Designing a minibinder against a Prochlorococcus DUF1651 protein

The target is a DUF1651 domain-containing protein from Prochlorococcus: MNHFLINSNRSEVRRFTENRDSEDQFNKYVFIDNGKIVGYLGKEPPLLQKREEFKLEEAREIWKKLISQGWQRTDLFDEKPSD

The starting design is a 94-residue minibinder: SVFMEEVVERFRKELRKEAKKEFGDPKLAKEIANEAAAFLRALYEQLHRELKKKGKSEEEIKKEGEKLADRFLEKVIEAKKEGRSLLELFLEMD

Predicted structure:
């Protein structure tokens, strides 16, 4: 499941996704994708440009920092269930 | 951390029991408990570092870690009832 933060001027996103395929049995990792908003919000997926991998604690620190900078959680790009 | 694994293991057993009662699926309950235990371990490590900087004893840290585990257990059950991911809960939780 993907979790998105969007910046205050709605030009960028960060996508947080658990890495379930990690070979490290002692740590859990999270991908953070840097993305650009293209077209109308919610009509097109964001353009994802860069992926980095972080341990859980590091990802949480980044999430909280982004929130403190005015980024907000958004559901606009969530995968919708089939009808 | 002296008591982390003890706290995490107690949490895992308690959550497995509560999730089995709530959802009626022993396999799902085991999966929820194992996933949540990994997140609690990360939360406990952060708590341990913060309280150790403040000069707290391992016993004081354990007491706070048990309170954290109890709060997290309640939130995990709530999140699963609402269909929210544990990753989202972990990222937002104070």
């Amino acid at each position: 499941m993907n979790h998105f933060l969007i910046n205050s001027n709605r030009s960028e996103v960060r996508r947080f996704t658990e890495n379930r395929d990690s070979e490290d049995q002692f740590n859990k990792y999270v991908f953070i994708d840097n993305g650009k908003i293209v077209g109308y919000l919610g009509k097109e997926p964001p353009l994802l440009q860069k992926r980095e991998e972080f341990k859980l604690e590091e990802a949480r620190e980044i999430w909280k920092k982004l929130i403190s900078q005015g980024w907000q959680r958004t559901d606009l790009f969530d995968e919708k269930p089939s009808d | 951390s002296v008591f982390m694994e003890e706290v995490v293991e107690r949490f895992r057993k308690e959550l497995r029991k509560e999730a089995k009662k709530e959802f009626g699926d022993p396999k799902l309950a085991k999966e929820i408990a194992n996933e949540a235990a990994a997140f609690l371990r990360a939360l406990y490590e952060q708590l341990h570092r913060e309280l150790k900087k403040k000069g707290k004893s391992e016993e004081e840290i354990k007491k706070e870690g048990e309170k954290l585990a109890d709060r997290f257990l309640e939130k995990v059950i709530e999140a699963k009832k609402e269909g929210r991911s544990l990753l989202e809960l972990f990222l937002e939780m104070d």

The site centres on a target helix carrying Leu56, Glu57, Arg60, Trp63 and Lys64. Neighbouring strands contribute His3, Phe16 and Glu18, and loops add Lys28 and Arg73. The binder meets this surface with helices 2 and 4 and the loops at either end of helix 4.

Every structure here, and every gain, loss or neutral effect, is computed rather than measured. Mutations are always in the binder, and each variant is compared with its parent, the best design up to that point.

1. Q: What does F39V+A42I do in helix 2? A: It is predicted to weaken binding greatly. Binder Phe39 lies against target Lys28 and Leu56, whereas valine reaches only Lys28. Position 42 shifts from target Leu56 to Glu57, and binder Ala38 and Leu43 lose their contacts too. Uncovering the hydrophobic target Leu56 is a plausible cost, though neither mutation is isolated.

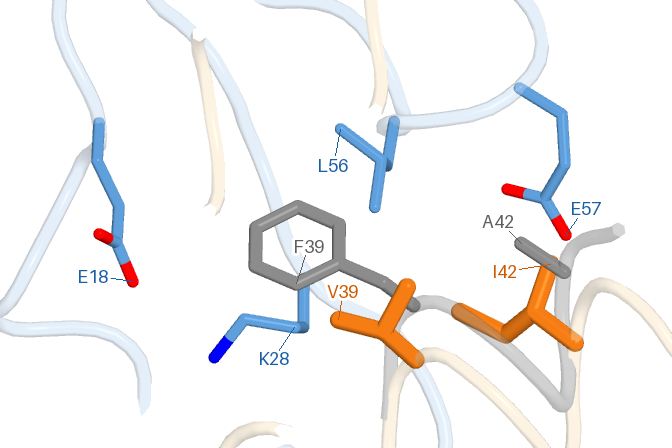
F39V+A42I, with old side chains in gray, new ones in orange, and target Glu18, Lys28, Leu56 and Glu57 in blue. These views use one predicted model apiece and draw its polar contacts as dashes; the text counts only contacts that most of the models share.

2. Q: How does the same helix respond to A38P+L43P? A: The modelled interface deteriorates. Position 38 still touches target Lys28, but position 43 leaves target Arg60. Binder Gln46 loses its hydrogen bond to that arginine, and binder Ala42 comes off target Leu56. A new hydrogen bond from binder Arg41 to the backbone of target Gln25 apparently fails to compensate.

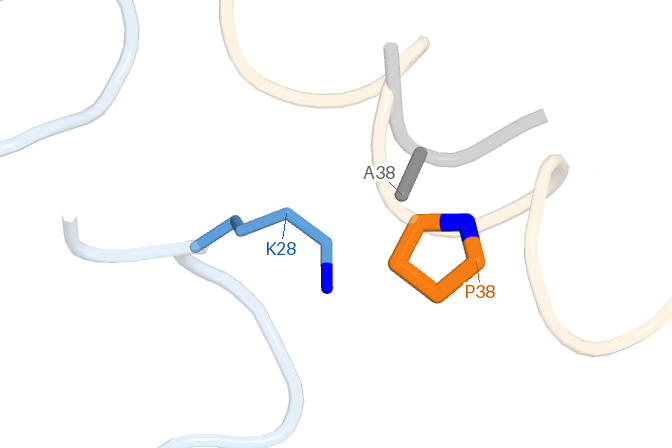
The A38P mutation beside target Lys28.

3. Q: What about K27E, a charge reversal in helix 2? A: Predicted binding is essentially unchanged, and the parent stays. Neither lysine nor glutamate makes a lasting contact with the target, which probably explains why the sign of the charge matters so little here.

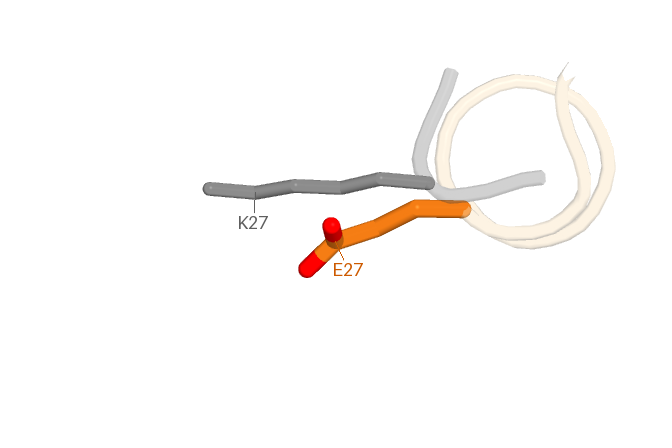
K27E, with no target residue near enough to draw.

4. Q: And the opposite reversal, E74R, in helix 3? A: The predicted effect is neutral, so the mutation is not kept. Like the glutamate it replaces, the arginine finds no regular partner on the target.

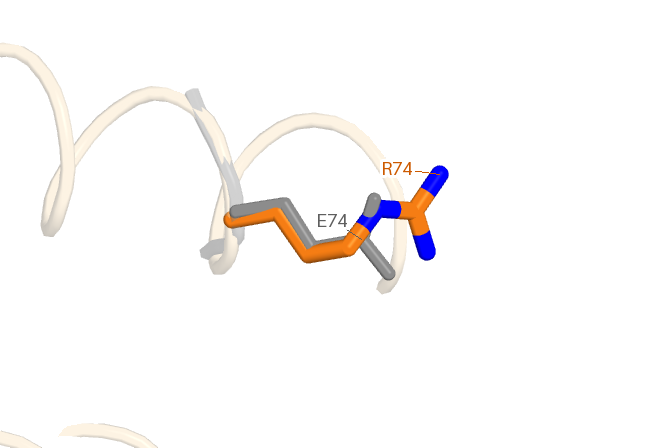
E74R, with no target residue within drawing range.

5. Q: What happens with R49W+L91A, in helices 2 and 4? A: The variant is predicted to bind far more weakly, and has no reliable modelled placement on the target. In the parent, Arg49 only grazes target Glu57, while binder Leu91 nestles among target Phe16, Ala59, Arg60 and Trp63. Alanine would leave much of that space empty, making it the likelier cause, though the tryptophan may contribute.

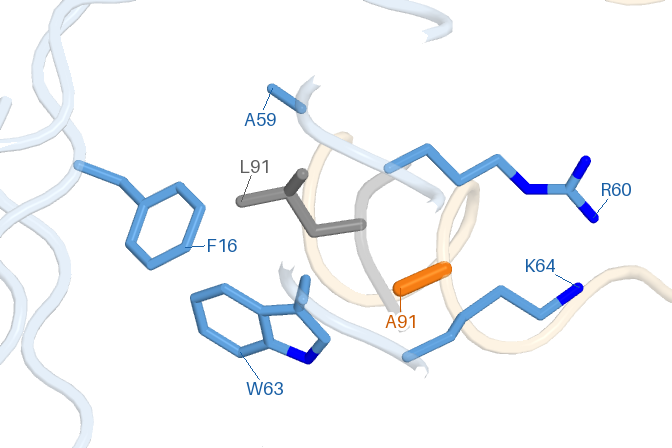
L91A among target Phe16, Ala59, Arg60, Trp63 and Lys64.

6. Q: How does the single mutation L91E fare? A: It is predicted to weaken binding sharply, again leaving the bound arrangement uncertain. Target Arg60 and Lys64 offer positive charge nearby, but the parent's leucine rests against the rings of target Phe16 and Trp63. Burying a carboxylate there would probably cost more in lost hydration than the charges could repay.

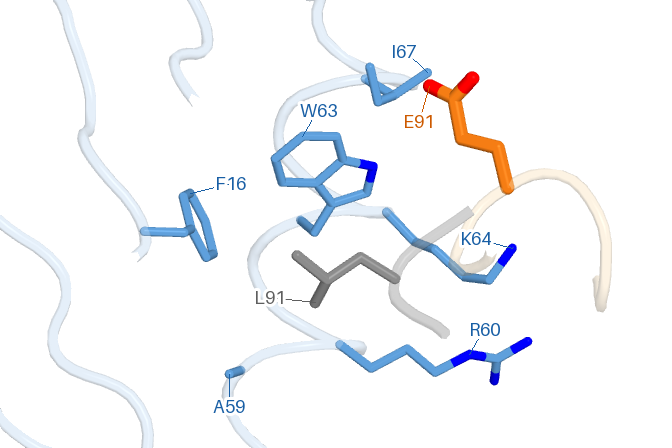
L91E overlaid on the parent's pose, with target Phe16, Ala59, Arg60, Trp63 and Lys64.

7. Q: What does A38P do on its own? A: It is predicted to strengthen binding, and this variant becomes the parent. Proline touches target Lys28 just as alanine does, so the contacts do not explain the gain. The result suggests that the loss in variant 2 comes from L43P, or from having two prolines in one helix.

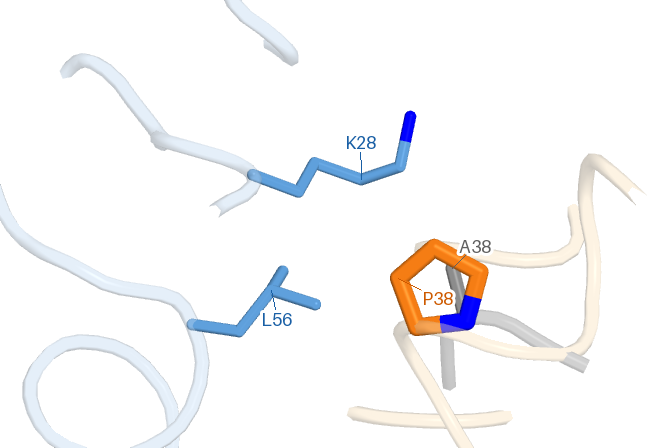
A38P with target Lys28 and Leu56.

8. Q: What follows from S85G, in the loop before helix 4? A: The design is predicted to bind more weakly. Binder Ser85 hydrogen-bonds to target His3, while glycine merely brushes target Met1. The missing bond is the likely cost, and glycine may also loosen the loop.

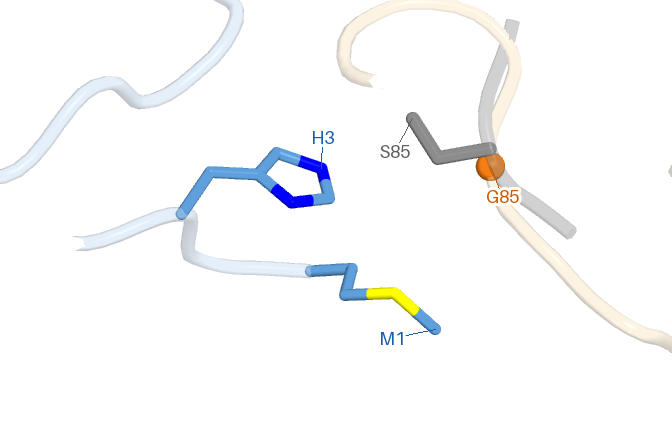
S85G near target Met1 and His3.

9. Q: How does F39L, in helix 2, compare with the parent? A: The modelled interface deteriorates. Leucine keeps the contact with target Leu56 but gives up target Lys28, and binder Leu87 slips off target Thr17. The valine of variant 1 keeps only the lysine contact, so phenylalanine's advantage may be a ring broad enough to reach both partners.

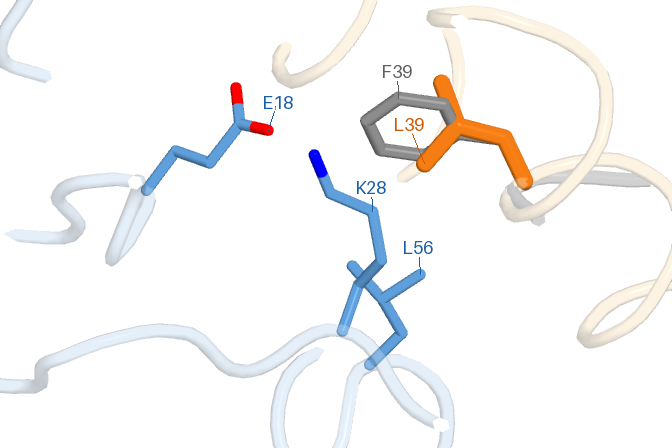
F39L with target Glu18, Lys28 and Leu56.

10. Q: What is the effect of L87E+F90A in helix 4? A: Predicted binding falls steeply, and no dependable complex emerges. The parent's Leu87 covers target His3, Thr17 and Glu18, and its Phe90 lies on target Leu56 and Arg60. One mutation would put an acid beside target Glu18, and the other removes a large packing surface. Either could be responsible.

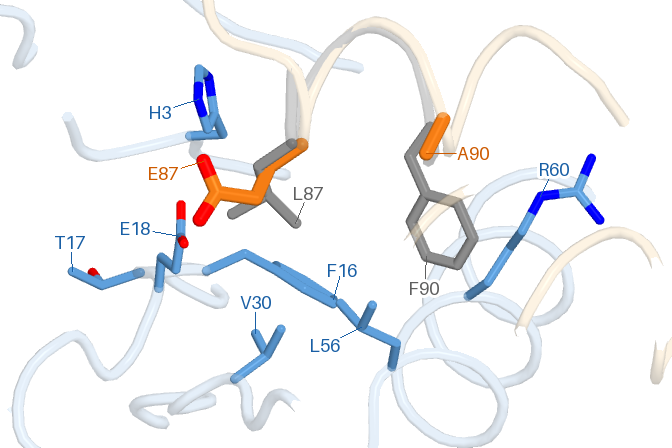
L87E+F90A overlaid on the parent's pose, with target residues including His3, Thr17, Glu18, Leu56 and Arg60.

11. Q: Back in helix 2, what does P38L+A42Q do? A: It is predicted to weaken binding substantially. Leucine preserves the contact with target Lys28, but glutamine only skims target Leu56 and Glu57, where alanine sits snugly. The parent's salt bridge from Arg49 to target Glu61 disappears, as does binder Leu87's contact with target Thr17. A longer side chain at 42 may push the helix away, though losing the proline could also matter.

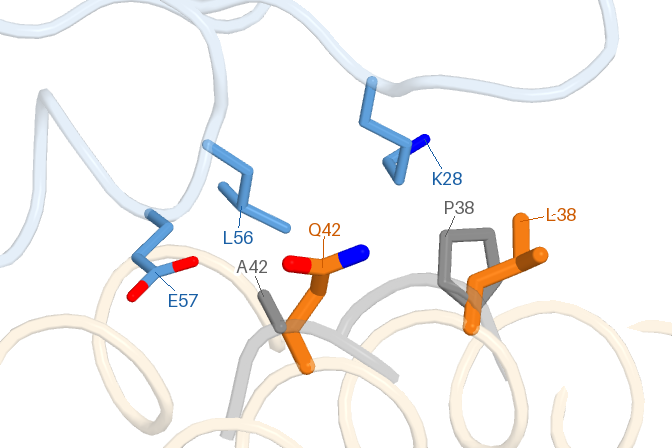
P38L+A42Q facing target Lys28, Leu56 and Glu57.

12. Q: What happens when F90L puts an aliphatic side chain in helix 4? A: The variant is predicted to bind more weakly. Leucine retains the packing against target Leu56 and Arg60 and the backbone hydrogen bond to that arginine, which even gains another from binder Asp94. The contacts leave the loss unexplained, though a flat ring may fit this surface more closely.

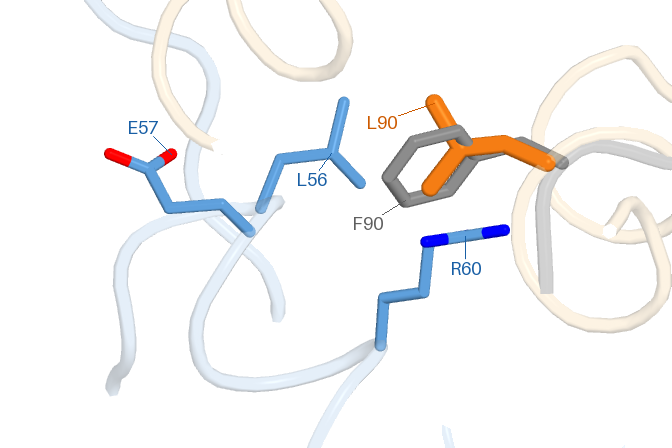
F90L beside target Leu56, Glu57 and Arg60.

13. Q: And a larger ring there, F90W? A: It is also predicted to weaken binding. Tryptophan keeps phenylalanine's contacts and adds a hydrogen bond to the backbone of target Leu56. However, binder Leu43 leaves target Arg60, and binder Arg49 loses its salt bridge with target Glu61. The extra bulk may be accommodated at the expense of helix 2.

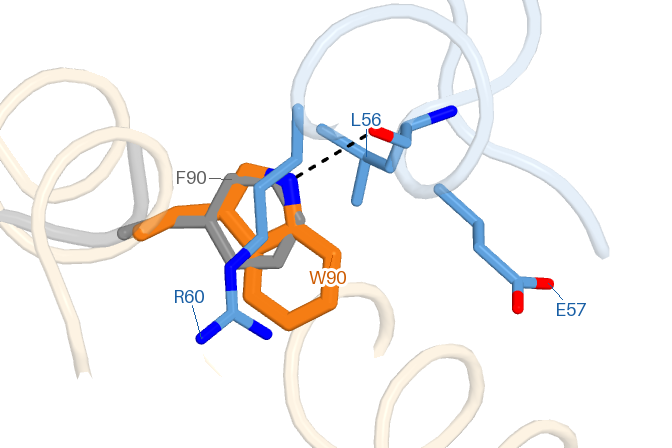
F90W with target Leu56, Glu57 and Arg60.

14. Q: How does helix 2 take L43T? A: The modelled interface deteriorates. Binder Leu43 leans on target Arg60, whose long side chain offers a nonpolar stretch as well as a charge. The shorter, more polar threonine seems unable to reach it. The salt bridge to target Glu61 also goes, while binder Ser85 picks up a contact with target Met1.

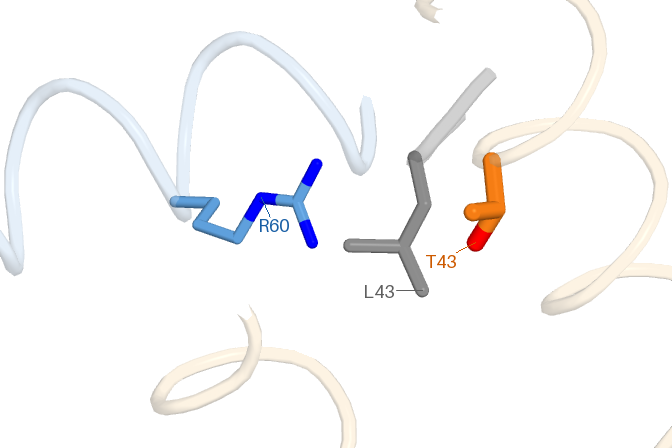
L43T next to target Arg60.

15. Q: What does F90H, with its smaller, polar ring, do in helix 4? A: Predicted binding weakens. Histidine keeps the packing on target Leu56 and Arg60 and the backbone hydrogen bond, and binder Ser85 gains target Met1, so no lost contact accounts for it. Taken with leucine and tryptophan, this suggests that position 90 prefers phenylalanine's combination of size, flatness and hydrophobicity.

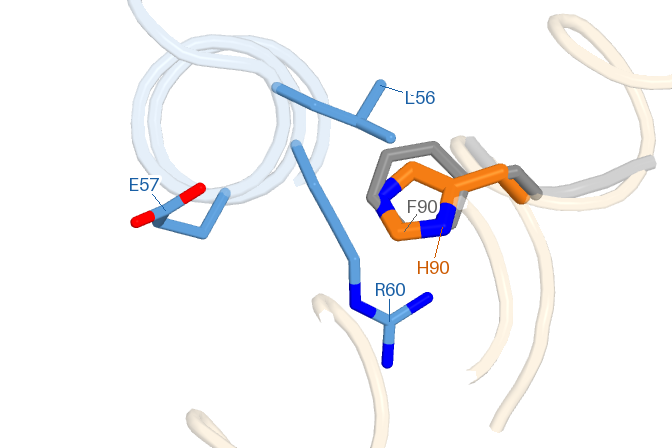
F90H against target Leu56, Glu57 and Arg60.

16. Q: What comes of A42K in helix 2? A: The design is predicted to bind more weakly. Lysine forms a salt bridge with target Glu57 but abandons target Leu56. Binder Pro38, Arg49 and Leu87 also lose their contacts with target Lys28, Glu61 and Thr17, respectively. As with isoleucine and glutamine, a bigger residue here may stop the helix from seating closely.

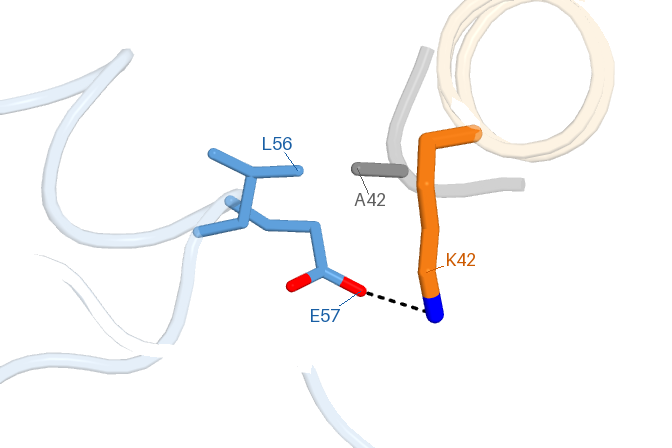
A42K beside target Leu56 and Glu57.

17. Q: How does M4R+E88P, in helices 1 and 4, fare? A: The modelled interface improves, and both mutations pass into the new parent. Position 4 has no persistent target contact before or after. At 88, proline keeps target His3 and exchanges a salt bridge with target Arg73 for packing against it, while binder Leu87 gains target Phe16. Location makes E88P the likelier contributor, but no variant separates the two.

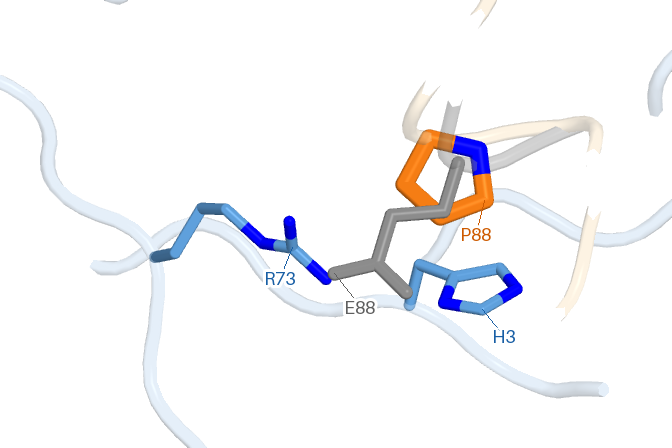
E88P with target His3 and Arg73.

18. Q: What does L87F+E92L do in helix 4? A: It is predicted to weaken binding greatly. Phenylalanine touches the same target strand residues as leucine. At 92, leucine stays on target Trp63 but cannot form glutamate's salt bridge with target Arg73. Binder Pro88 also leaves that arginine, and binder Ser85 loses its hydrogen bond to target His3. These losses seem to outweigh new helix 2 contacts with target Glu57, though each mutation's share is unknown.

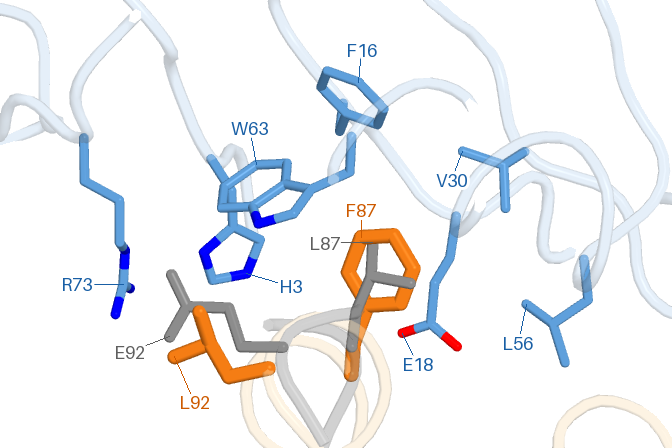
L87F+E92L with target residues including His3, Phe16, Glu18, Trp63 and Arg73.

19. Q: What is the effect of P88L in the same helix? A: The variant is predicted to bind more tightly and replaces the parent. Leucine keeps target His3 and Arg73 and also reaches target Trp63. Binder Met93 gains a backbone hydrogen bond to target Lys64, although binder Leu87 loses target Phe16. Added nonpolar packing against the tryptophan is a plausible source of the gain.

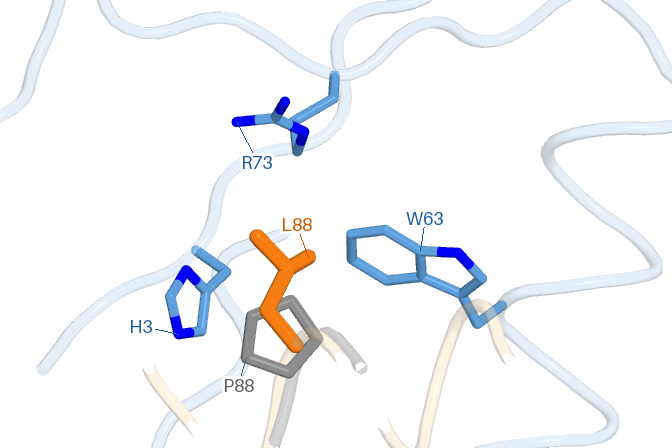
P88L among target His3, Trp63 and Arg73.

The best design overall is variant 19, which carries M4R+A38P+E88L relative to the start and is predicted to bind far more tightly, with a confidently modelled interface: SVFREEVVERFRKELRKEAKKEFGDPKLAKEIANEAAPFLRALYEQLHRELKKKGKSEEEIKKEGEKLADRFLEKVIEAKKEGRSLLLLFLEMD

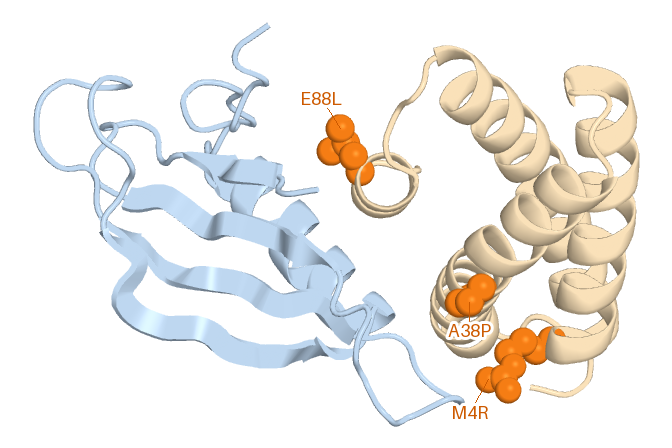
The final complex, with the target in pale blue, the binder in pale orange and side chains that differ from the start as orange spheres.

So what does this target want from a binder? The predictions favor a hydrophobic face on helix 4. Binder Leu91 sits against target Phe16, Arg60 and Trp63, and binder Phe90 covers target Leu56 and Arg60, outperforming leucine, tryptophan and histidine. Leucine is the preferred residue of those tried at 88, where it spans target His3, Trp63 and Arg73, and another leucine at 87 lies over the target's strands.

On helix 2, the predictions favor proline at 38, phenylalanine at 39, a small alanine at 42 beside target Leu56, and leucine at 43 against target Arg60. Polar contacts surround this packing. Binder Ser85 and Gln46 hydrogen-bond to target His3 and Arg60, respectively, and binder Arg49, Glu92 and Asp94 pair with target Glu61, Arg73 and Lys64. Of these polar residues, only the serine is tested alone.

The changes to avoid, on these predictions, are an acid at 91, smaller side chains at 39 or 43, bulk at 42, glycine at 85 and replacement of the phenylalanine at 90. A new hydrogen bond or salt bridge is no guarantee of a predicted gain, particularly when existing packing is lost along the way.